Designing a nanobody against a rhodanese-related sulfurtransferase

The target is a rhodanese-related sulfurtransferase from Campylobacterales, with this sequence: MNAYPTKDLFREKRKLPIIDIRTEQEWIQTGILEKSHTITFFDEMGNYNIESFLAELHGIIGKGKDNEFMLICRTGSRTGQIANYLAQSGYKPINLAGGIHYVLAQKSYEIVPYKK

Its site combines a hydrophobic patch (F41, F42, Y48, I50, I82 and Y85) beside Q81, a loop running through E44 to N47, and a charged region with R74, R78 and E26.

The binder is a nanobody, which starts as: QVQLVESGGGLVQAGGSLRLSCAASGSITIIYFMGWYRQAPGKQREVVATSDEDGDTYYADSVKGRFTISRDNDKNTVDLQMNNLKPEDTADYYCRALLPSPVRVFDEYWGQGTQVTVSS

Computed backbone of the complex, before any changes:
């Protein structure tokens, strides 16, 4: 499912975890959505490991696939494809269309500094 | 259904320059990631430089300040300008691209490679 990260969406889905799949450098540059979980998908060399990503994801949503969760990246492009893959595997992702750029432009959610 | 074709390799003296180009063709919707990798004889393939769909770049430490990656999303090309070449830059250079895949998270494509030889 794709949804723009409007104020209304965040209010309606306030209990869902938010997974930020960007890199640490991106988190430092922009900050992160308040209470979001930072789980890098692509390293800087463009490599990824889906099994490692799923292991971290399960730490947040549990091992079942019934719990909804939100995915965010810079523009929604990477997370759009990742959400499509996860949905076909039986998960319930919500891709935040427009990514953190949309949130920053619309001021639709609190952005906090990334703390290691 | 996607092909990557490299060009621009050759023999050059140390201190010289070359420009590599990689063109993607076929059924292309979006390319999330393009990059250059190299493999010297007897060594593992290593990353040289990459560019994501937003234009963010990465460079290996060994090439920073000497190499420049540039990407043209309209032509689906990625170029590598290589300046101040050194003998240790001698390798086969490969283009890599990641595109959407519903079966795998992303489909990976590699070019055939282009040889760069830097003589001392």
């Amino acid at each position: 499912m794709n949804a723009y990260p409007t104020k209304d969406l965040f209010r309606e889905k306030r209990k869902l975890p938010i997974i930020d799949i960007r890199t640490e450098q991106e988190w430092i540059q922009t900050g992160i959505l308040e209470k979001s979980h930072t789980i890098t998908f692509f390293d800087e060399m463009g490599n990824y490991n889906i099994e490692s990503f799923l292991a971290e994801l399960h730490g947040i949503i549990g091992k079942g696939k019934d719990n909804e969760f939100m995915l965010i990246c810079r523009t929604g492009s990477r997370t759009g494809q990742i959400a499509n893959y996860l949905a076909q595997s039986g998960y319930k992702p919500i891709n935040l269309a427009g990514g953190i750029h949309y949130v920053l432009a619309q001021k639709s959610y609190e952005i906090v500094p990334y703390k290691k | 259904q996607v092909q990557l074709v490299e060009s621009g390799g050759g023999l050059v003296q140390a201190g010289g320059s070359l420009r590599l180009s990689c063109a993607a063709s076929g059924s292309i919707t979006i390319i999330y990631f393009m990059g250059w990798y190299r493999q010297a004889p007897g060594k593992q393939r290593e990353v040289v430089a990459t560019s994501d769909e937003d234009g963010d770049t990465y460079y290996a430490d060994s090439v920073k300040g000497r190499f420049t990656i540039s990407r043209d999303n309209d032509k689906n090309t990625v170029d590598l300008q290589m300046n101040n070449l050194k003998p240790e830059d001698t390798a086969d250079y490969y283009c890599r691209a990641l595109l959407p895949s519903p079966v795998r998270v992303f489909d990976e494509y590699w070019g055939q490679g282009t040889q760069v030889t830097v003589s001392s």

Numbering is sequential along each chain and follows no antibody scheme. All structures and binding changes here are computed, not measured. Each variant is made from the baseline, the best design so far, and compared with it.

What does Y to D at position 58, in CDR2, do? Predicted binding is essentially unchanged. The tyrosine lies against target E44 and M45, whereas aspartate forms a salt bridge with target R74, perhaps an even trade. The baseline stays.

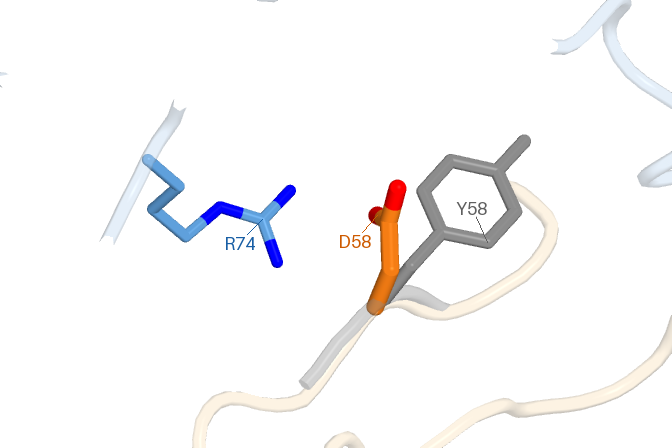
Y to D at position 58 near target R74, with the old side chain gray, the new one orange and target residues blue. The close-ups each come from a single predicted structure, whose polar contacts are dashed; the text follows the consensus of the predictions, so the two can differ.

How about F to R at position 106, in CDR3? This reduces predicted binding. Phenylalanine nestles against target F41, F42, Y48 and Q81, and its backbone hydrogen-bonds to Y48. Arginine touches F42 and hydrogen-bonds to Q81 but loses the rest, suggesting that a flexible, charged chain suits this aromatic patch poorly.

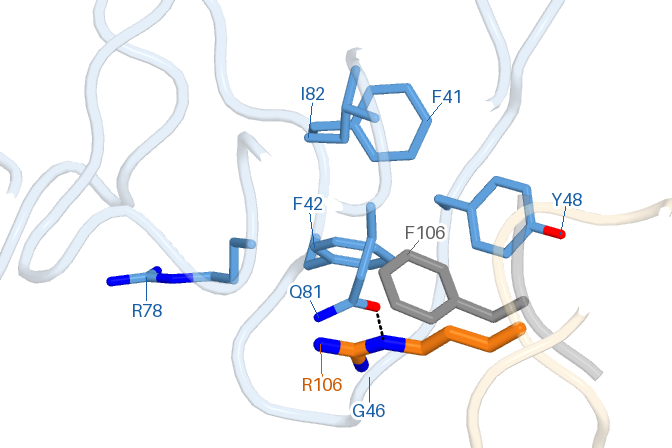
F to R at position 106, with target F41, F42, Y48 and Q81.

And F to G at position 106? Predicted binding is greatly reduced, and the nanobody cannot be placed reliably on the target. Glycine has no side chain, so the ring probably serves as an anchor.

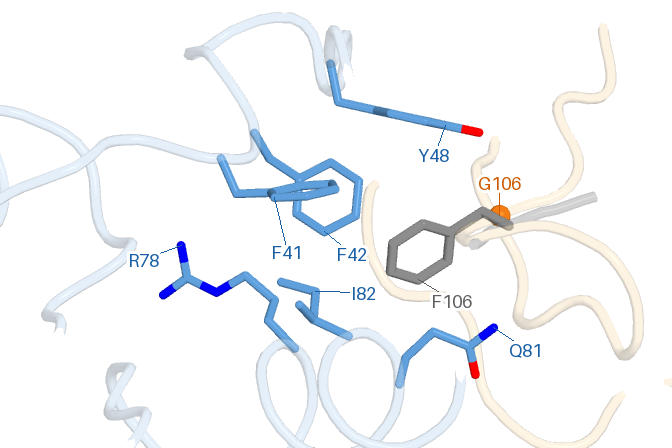
F to G at position 106, with target F41, F42, Y48 and Q81.

What follows from R to L at position 96, in CDR3? Predicted binding is sharply reduced, with no dependable bound structure. Arginine hydrogen-bonds to the backbone of target G46. A leucine side chain cannot do that, which may explain the loss.

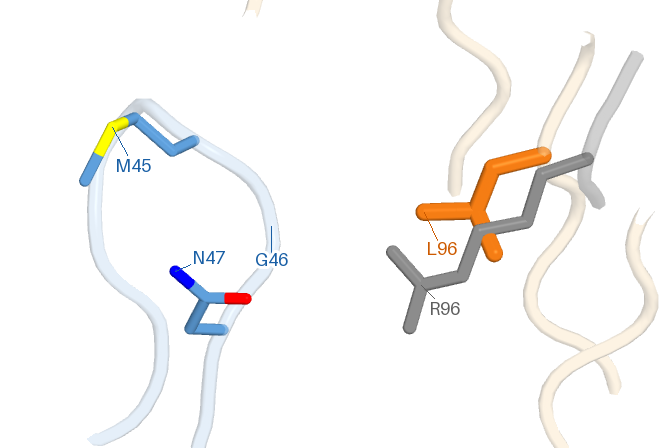
R to L at position 96, with target M45, G46 and N47.

What if Y to D at position 32, T to W at position 50 and V to L at position 105 come together? They reduce predicted binding. In CDR1, D32 largely loses the tyrosine's contact with target S77 and Q81. In CDR2, W50 reaches target T23, F42 and G46, while in CDR3, L105 loses target I50 and a backbone hydrogen bond to Q81. No single mutation can be blamed.

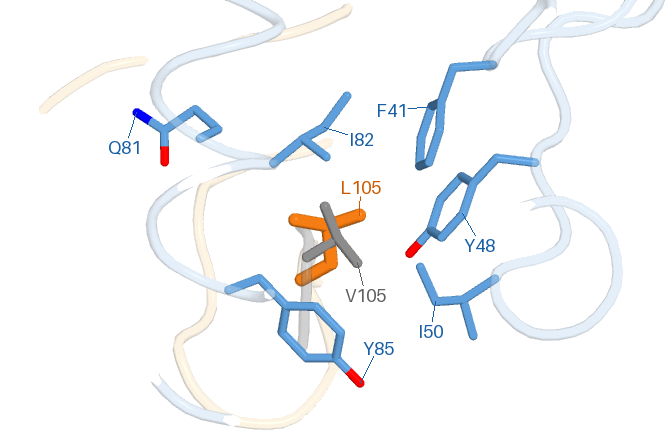
V to L at position 105, with target Y48, I50, Q81 and Y85.

How do D to G at position 54, D to L at position 56 and S to Y at position 101 fare? Predicted binding is reduced. In CDR2, G54 gives up packing against target R74 and T75, and L56 touches target E26 and R74 without the former salt bridge. In CDR3, Y101 keeps a backbone hydrogen bond to target Q81. This variant cannot separate their effects.

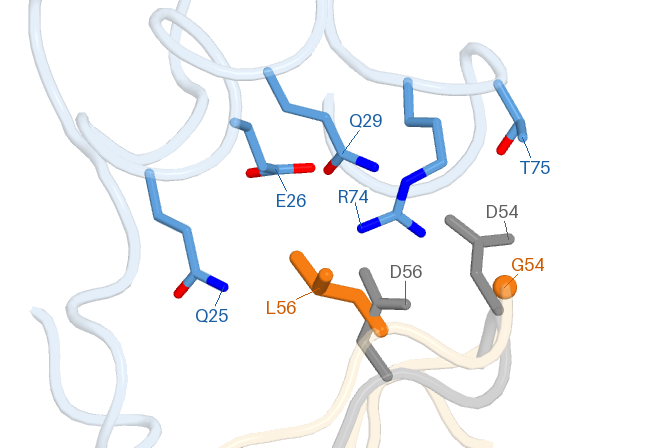
D to G at position 54 and D to L at position 56, with target E26, R74 and T75.

Does I to T at position 30, in CDR1, matter? It leaves predicted binding about the same and is not kept. Isoleucine only grazes target S77 and threonine finds no lasting partner, so the position appears peripheral.

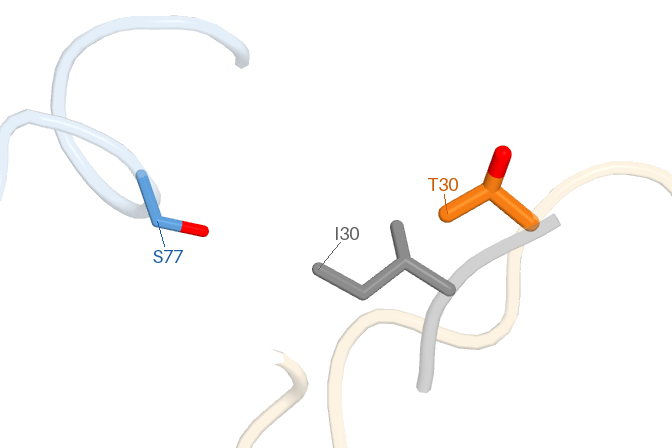
I to T at position 30, with target S77.

What about S to N at position 101? Predicted binding is reduced. The backbone hydrogen bond to target Q81 survives, but binder F33 and Y58 lose target M45, and binder V105 loses target F41. The larger side chain may shift how the nanobody sits.

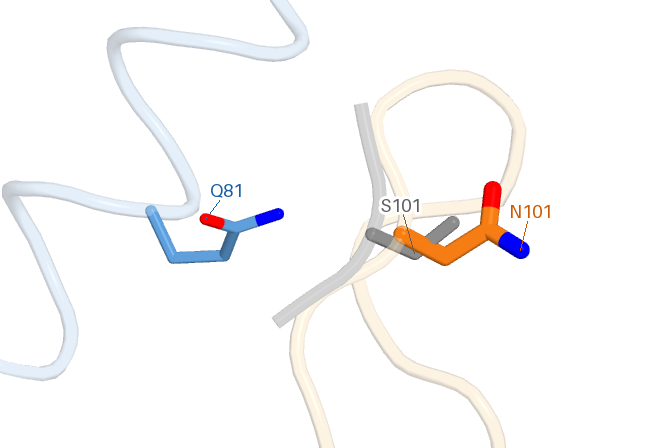
S to N at position 101, with target Q81.

And S to Y at position 101 alone? This also reduces predicted binding. The backbone hydrogen bond to target Q81 disappears here, though it survived with tyrosine earlier. A preference for a small residue seems a likelier explanation than that bond alone.

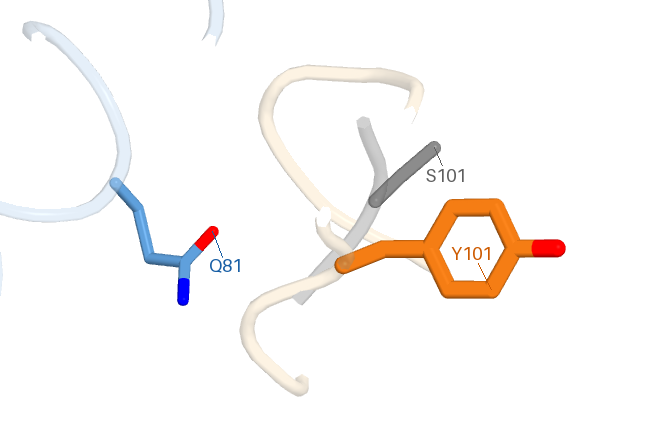
S to Y at position 101, with target Q81.

What comes of D to G at position 56, R to K at position 96 and L to H at position 98? Predicted binding is roughly unchanged, so the starting design remains the baseline. Binder G56 loses the salt bridge to target R74, but binder D52 picks one up. In CDR3, K96 hydrogen-bonds to target N47 and the backbone of M45 and G46, while H98 still meets target F42. Lysine, unlike leucine, can apparently do arginine's job.

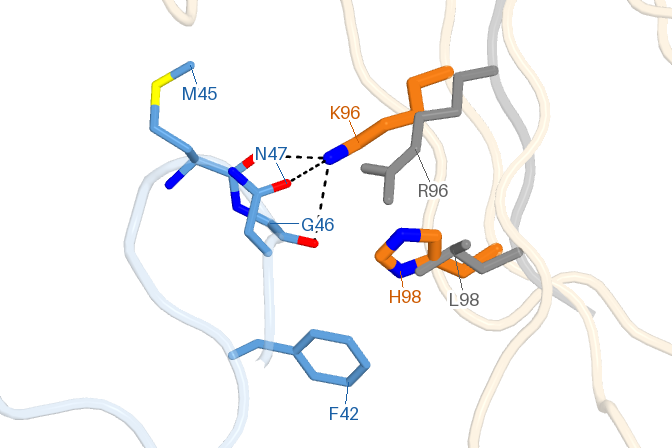
R to K at position 96 and L to H at position 98, with target F42, M45, G46 and N47.

How does V to P at position 105 fare? Predicted binding is improved, and this variant becomes the baseline. Proline retains contact with target F41, Y48, I50 and Y85 and the backbone hydrogen bond to Q81, while target I82 now meets binder F106 instead. With such similar contacts, the gain may come from proline stiffening CDR3 in a suitable shape.

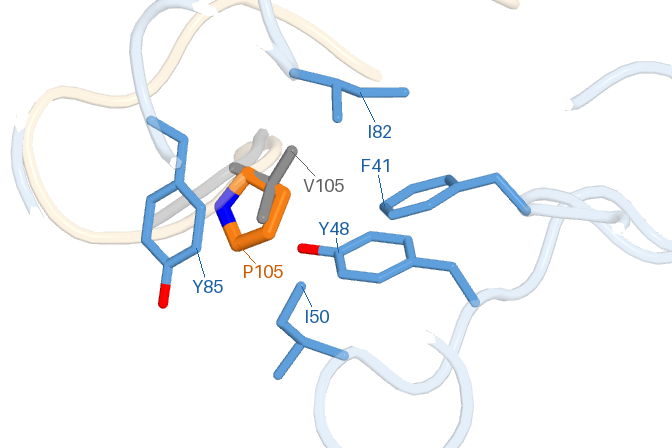
V to P at position 105, with target F41, Y48, I50, I82 and Y85.

What does Y to F at position 58 change? Predicted binding holds about level, and tyrosine stays. Both rings rest against target E44, so the hydroxyl seems dispensable.

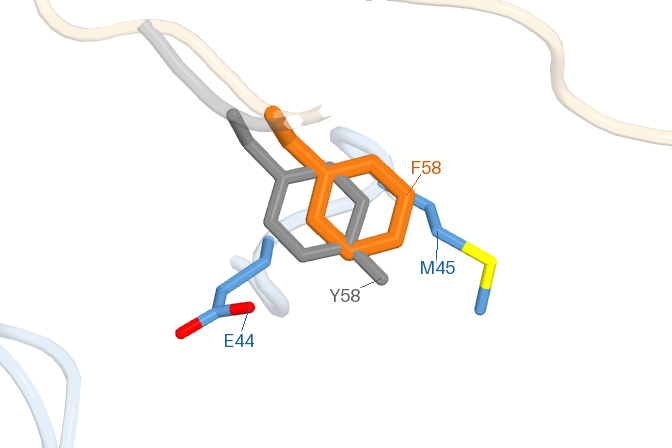
Y to F at position 58, with target E44 and M45.

What happens with Y to F at position 32, S to T at position 101 and F to G at position 106? Predicted binding is greatly reduced. Binder F32 touches target F42, S77 and R78 as well as Q81, but T101 loses steady contact and G106 keeps only its backbone hydrogen bond to target Y48. Given that glycine's earlier effect alone, the missing ring is probably the main cause.

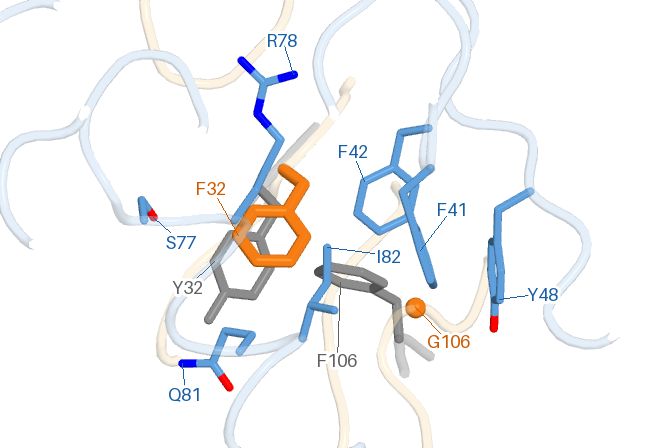
F to G at position 106 and Y to F at position 32, with target F42, Y48, S77 and Q81.

How about D to E at position 52, in CDR2? The mutation reduces predicted binding. Aspartate only brushes target R74, whereas the longer glutamate lies against target R78 and forms a salt bridge with it. These contacts do not explain the loss.

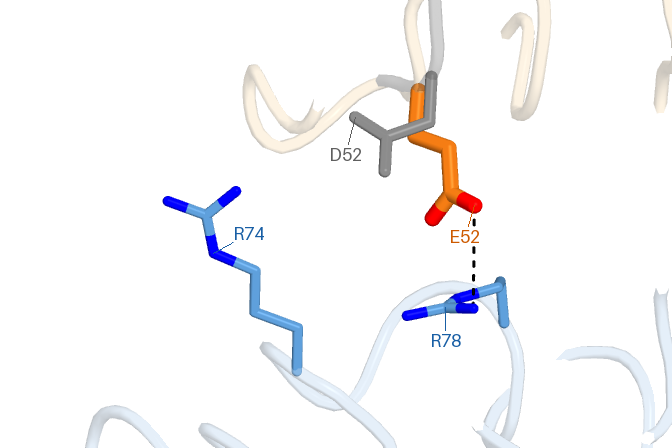
D to E at position 52, with target R74 and R78.

What does D to W at position 56 do? It improves predicted binding and joins P105 in the baseline. Aspartate pairs with target R74 but sits near the similarly charged E26. Tryptophan spreads across target E26, Q29 and R74, and binder E53 gains a salt bridge with target R78. Broader packing and less repulsion plausibly outweigh the lost charge pair.

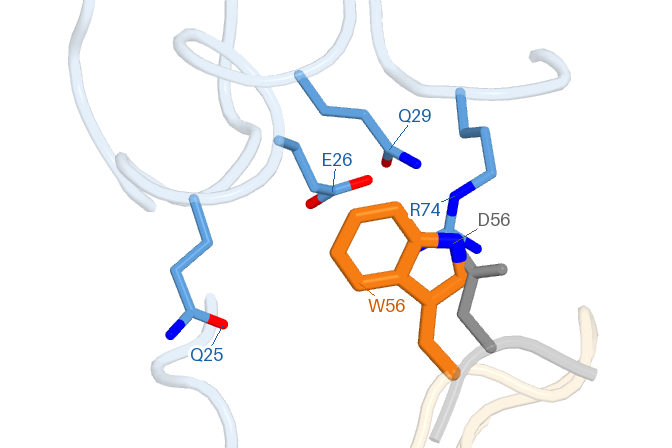
D to W at position 56, with target E26, Q29 and R74.

And D to H at position 54? Predicted binding is much the same, so the baseline stays. Histidine gives up a salt bridge with target R74 but touches both R74 and T75, while binder D52 switches its salt bridge from target R74 to R78. These shifts may cancel out.

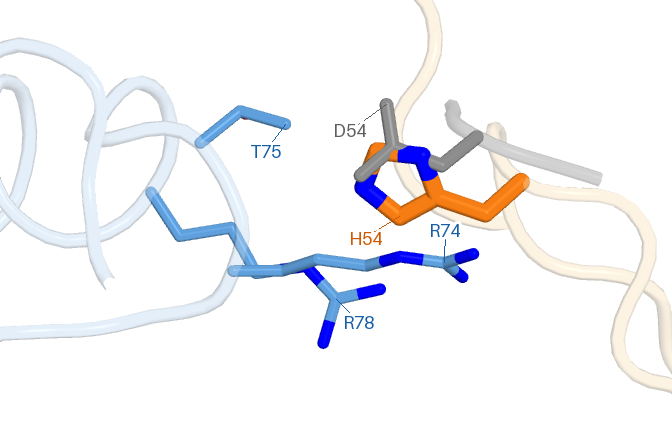
D to H at position 54, with target R74, T75 and R78.

What follows from W to N at position 56? Predicted binding is reduced. A hydrogen bond to target R74 replaces the packing across E26, Q29 and R74, apparently too little to make up for the large ring.

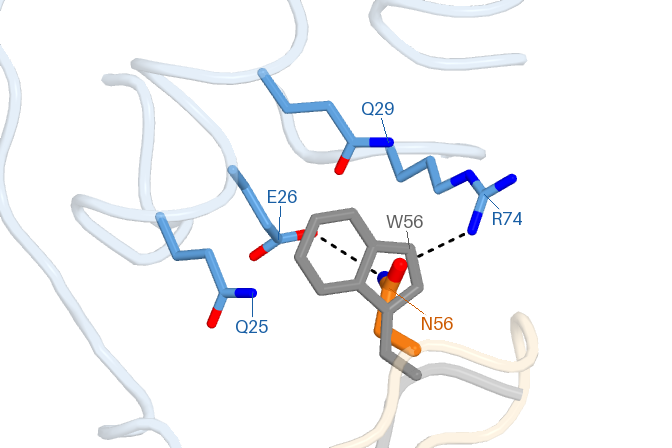
W to N at position 56, with target E26, Q29 and R74.

Does E to G at position 53, in CDR2, matter? It reduces predicted binding. Glutamate rests against target R78 and pairs with its charge, while glycine makes no lasting contact. Binder D52 takes up a salt bridge with R78 but also nears target E26, so the compensation is probably incomplete.

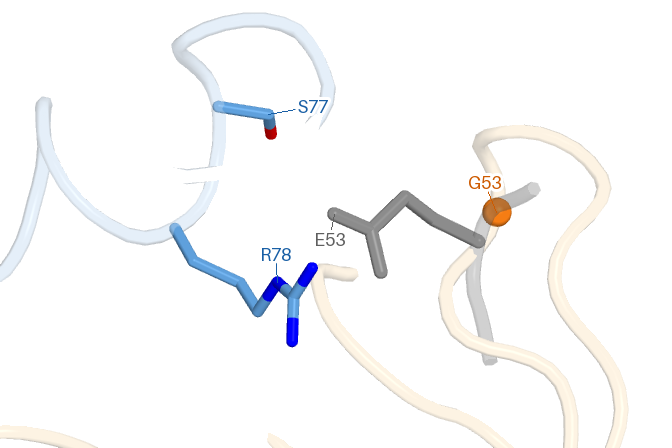
E to G at position 53, with target S77 and R78.

What if D to H at position 54, W to D at position 56 and L to I at position 98 are combined? Predicted binding is improved, and all three are kept. Binder H54 lies against target R74 and T75, D56 regains its salt bridge with R74 despite nearby target E26, and I98 meets target F42 as leucine did. Binder Y32 gains hydrogen bonds to target S77, and binder F33 reaches target R78. Histidine alone was neutral and aspartate earlier trailed tryptophan, so the mutations may depend on one another, but isoleucine's share is untested.

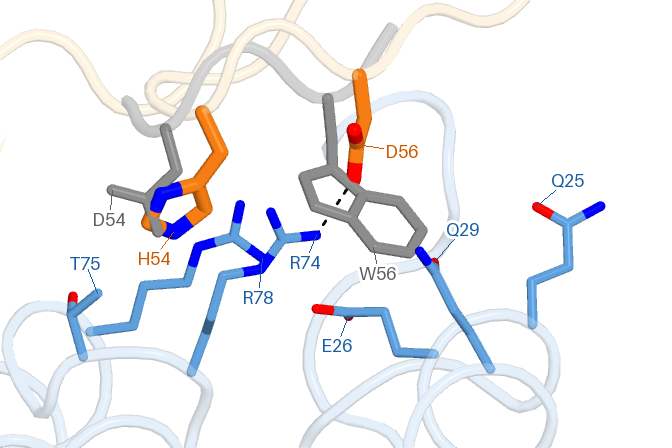
W to D at position 56 and D to H at position 54, with target E26, R74, T75 and R78.

This variant is the best overall, with predicted binding greatly improved over the start. Position 56 is back to aspartate, leaving H54, I98 and P105 as the new binder residues: QVQLVESGGGLVQAGGSLRLSCAASGSITIIYFMGWYRQAPGKQREVVATSDEHGDTYYADSVKGRFTISRDNDKNTVDLQMNNLKPEDTADYYCRAILPSPVRPFDEYWGQGTQVTVSS

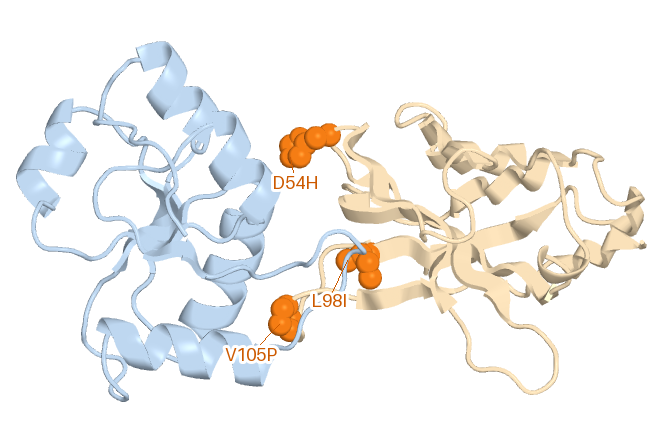
The final complex, with the target pale blue, the binder pale orange and side chains that differ from the start as orange spheres.

Against this target, the predictions favor a CDR3 that covers the hydrophobic patch, with phenylalanine at 106, proline at 105 and a side chain at 98 that packs against target F42. They favor small serine at 101 and a long hydrogen-bond donor at 96, arginine or possibly lysine, for the target's loop backbone.

In CDR2, they favor acidic partners for the target's arginines: D52 and E53, with either tryptophan at 56 or aspartate there alongside H54 and I98. Binder positions 30 and 58 tolerate the mutations tried. The predictions argue against removing the ring at 106, putting leucine at 96, enlarging 101, lengthening 52 or stripping the side chain from 53.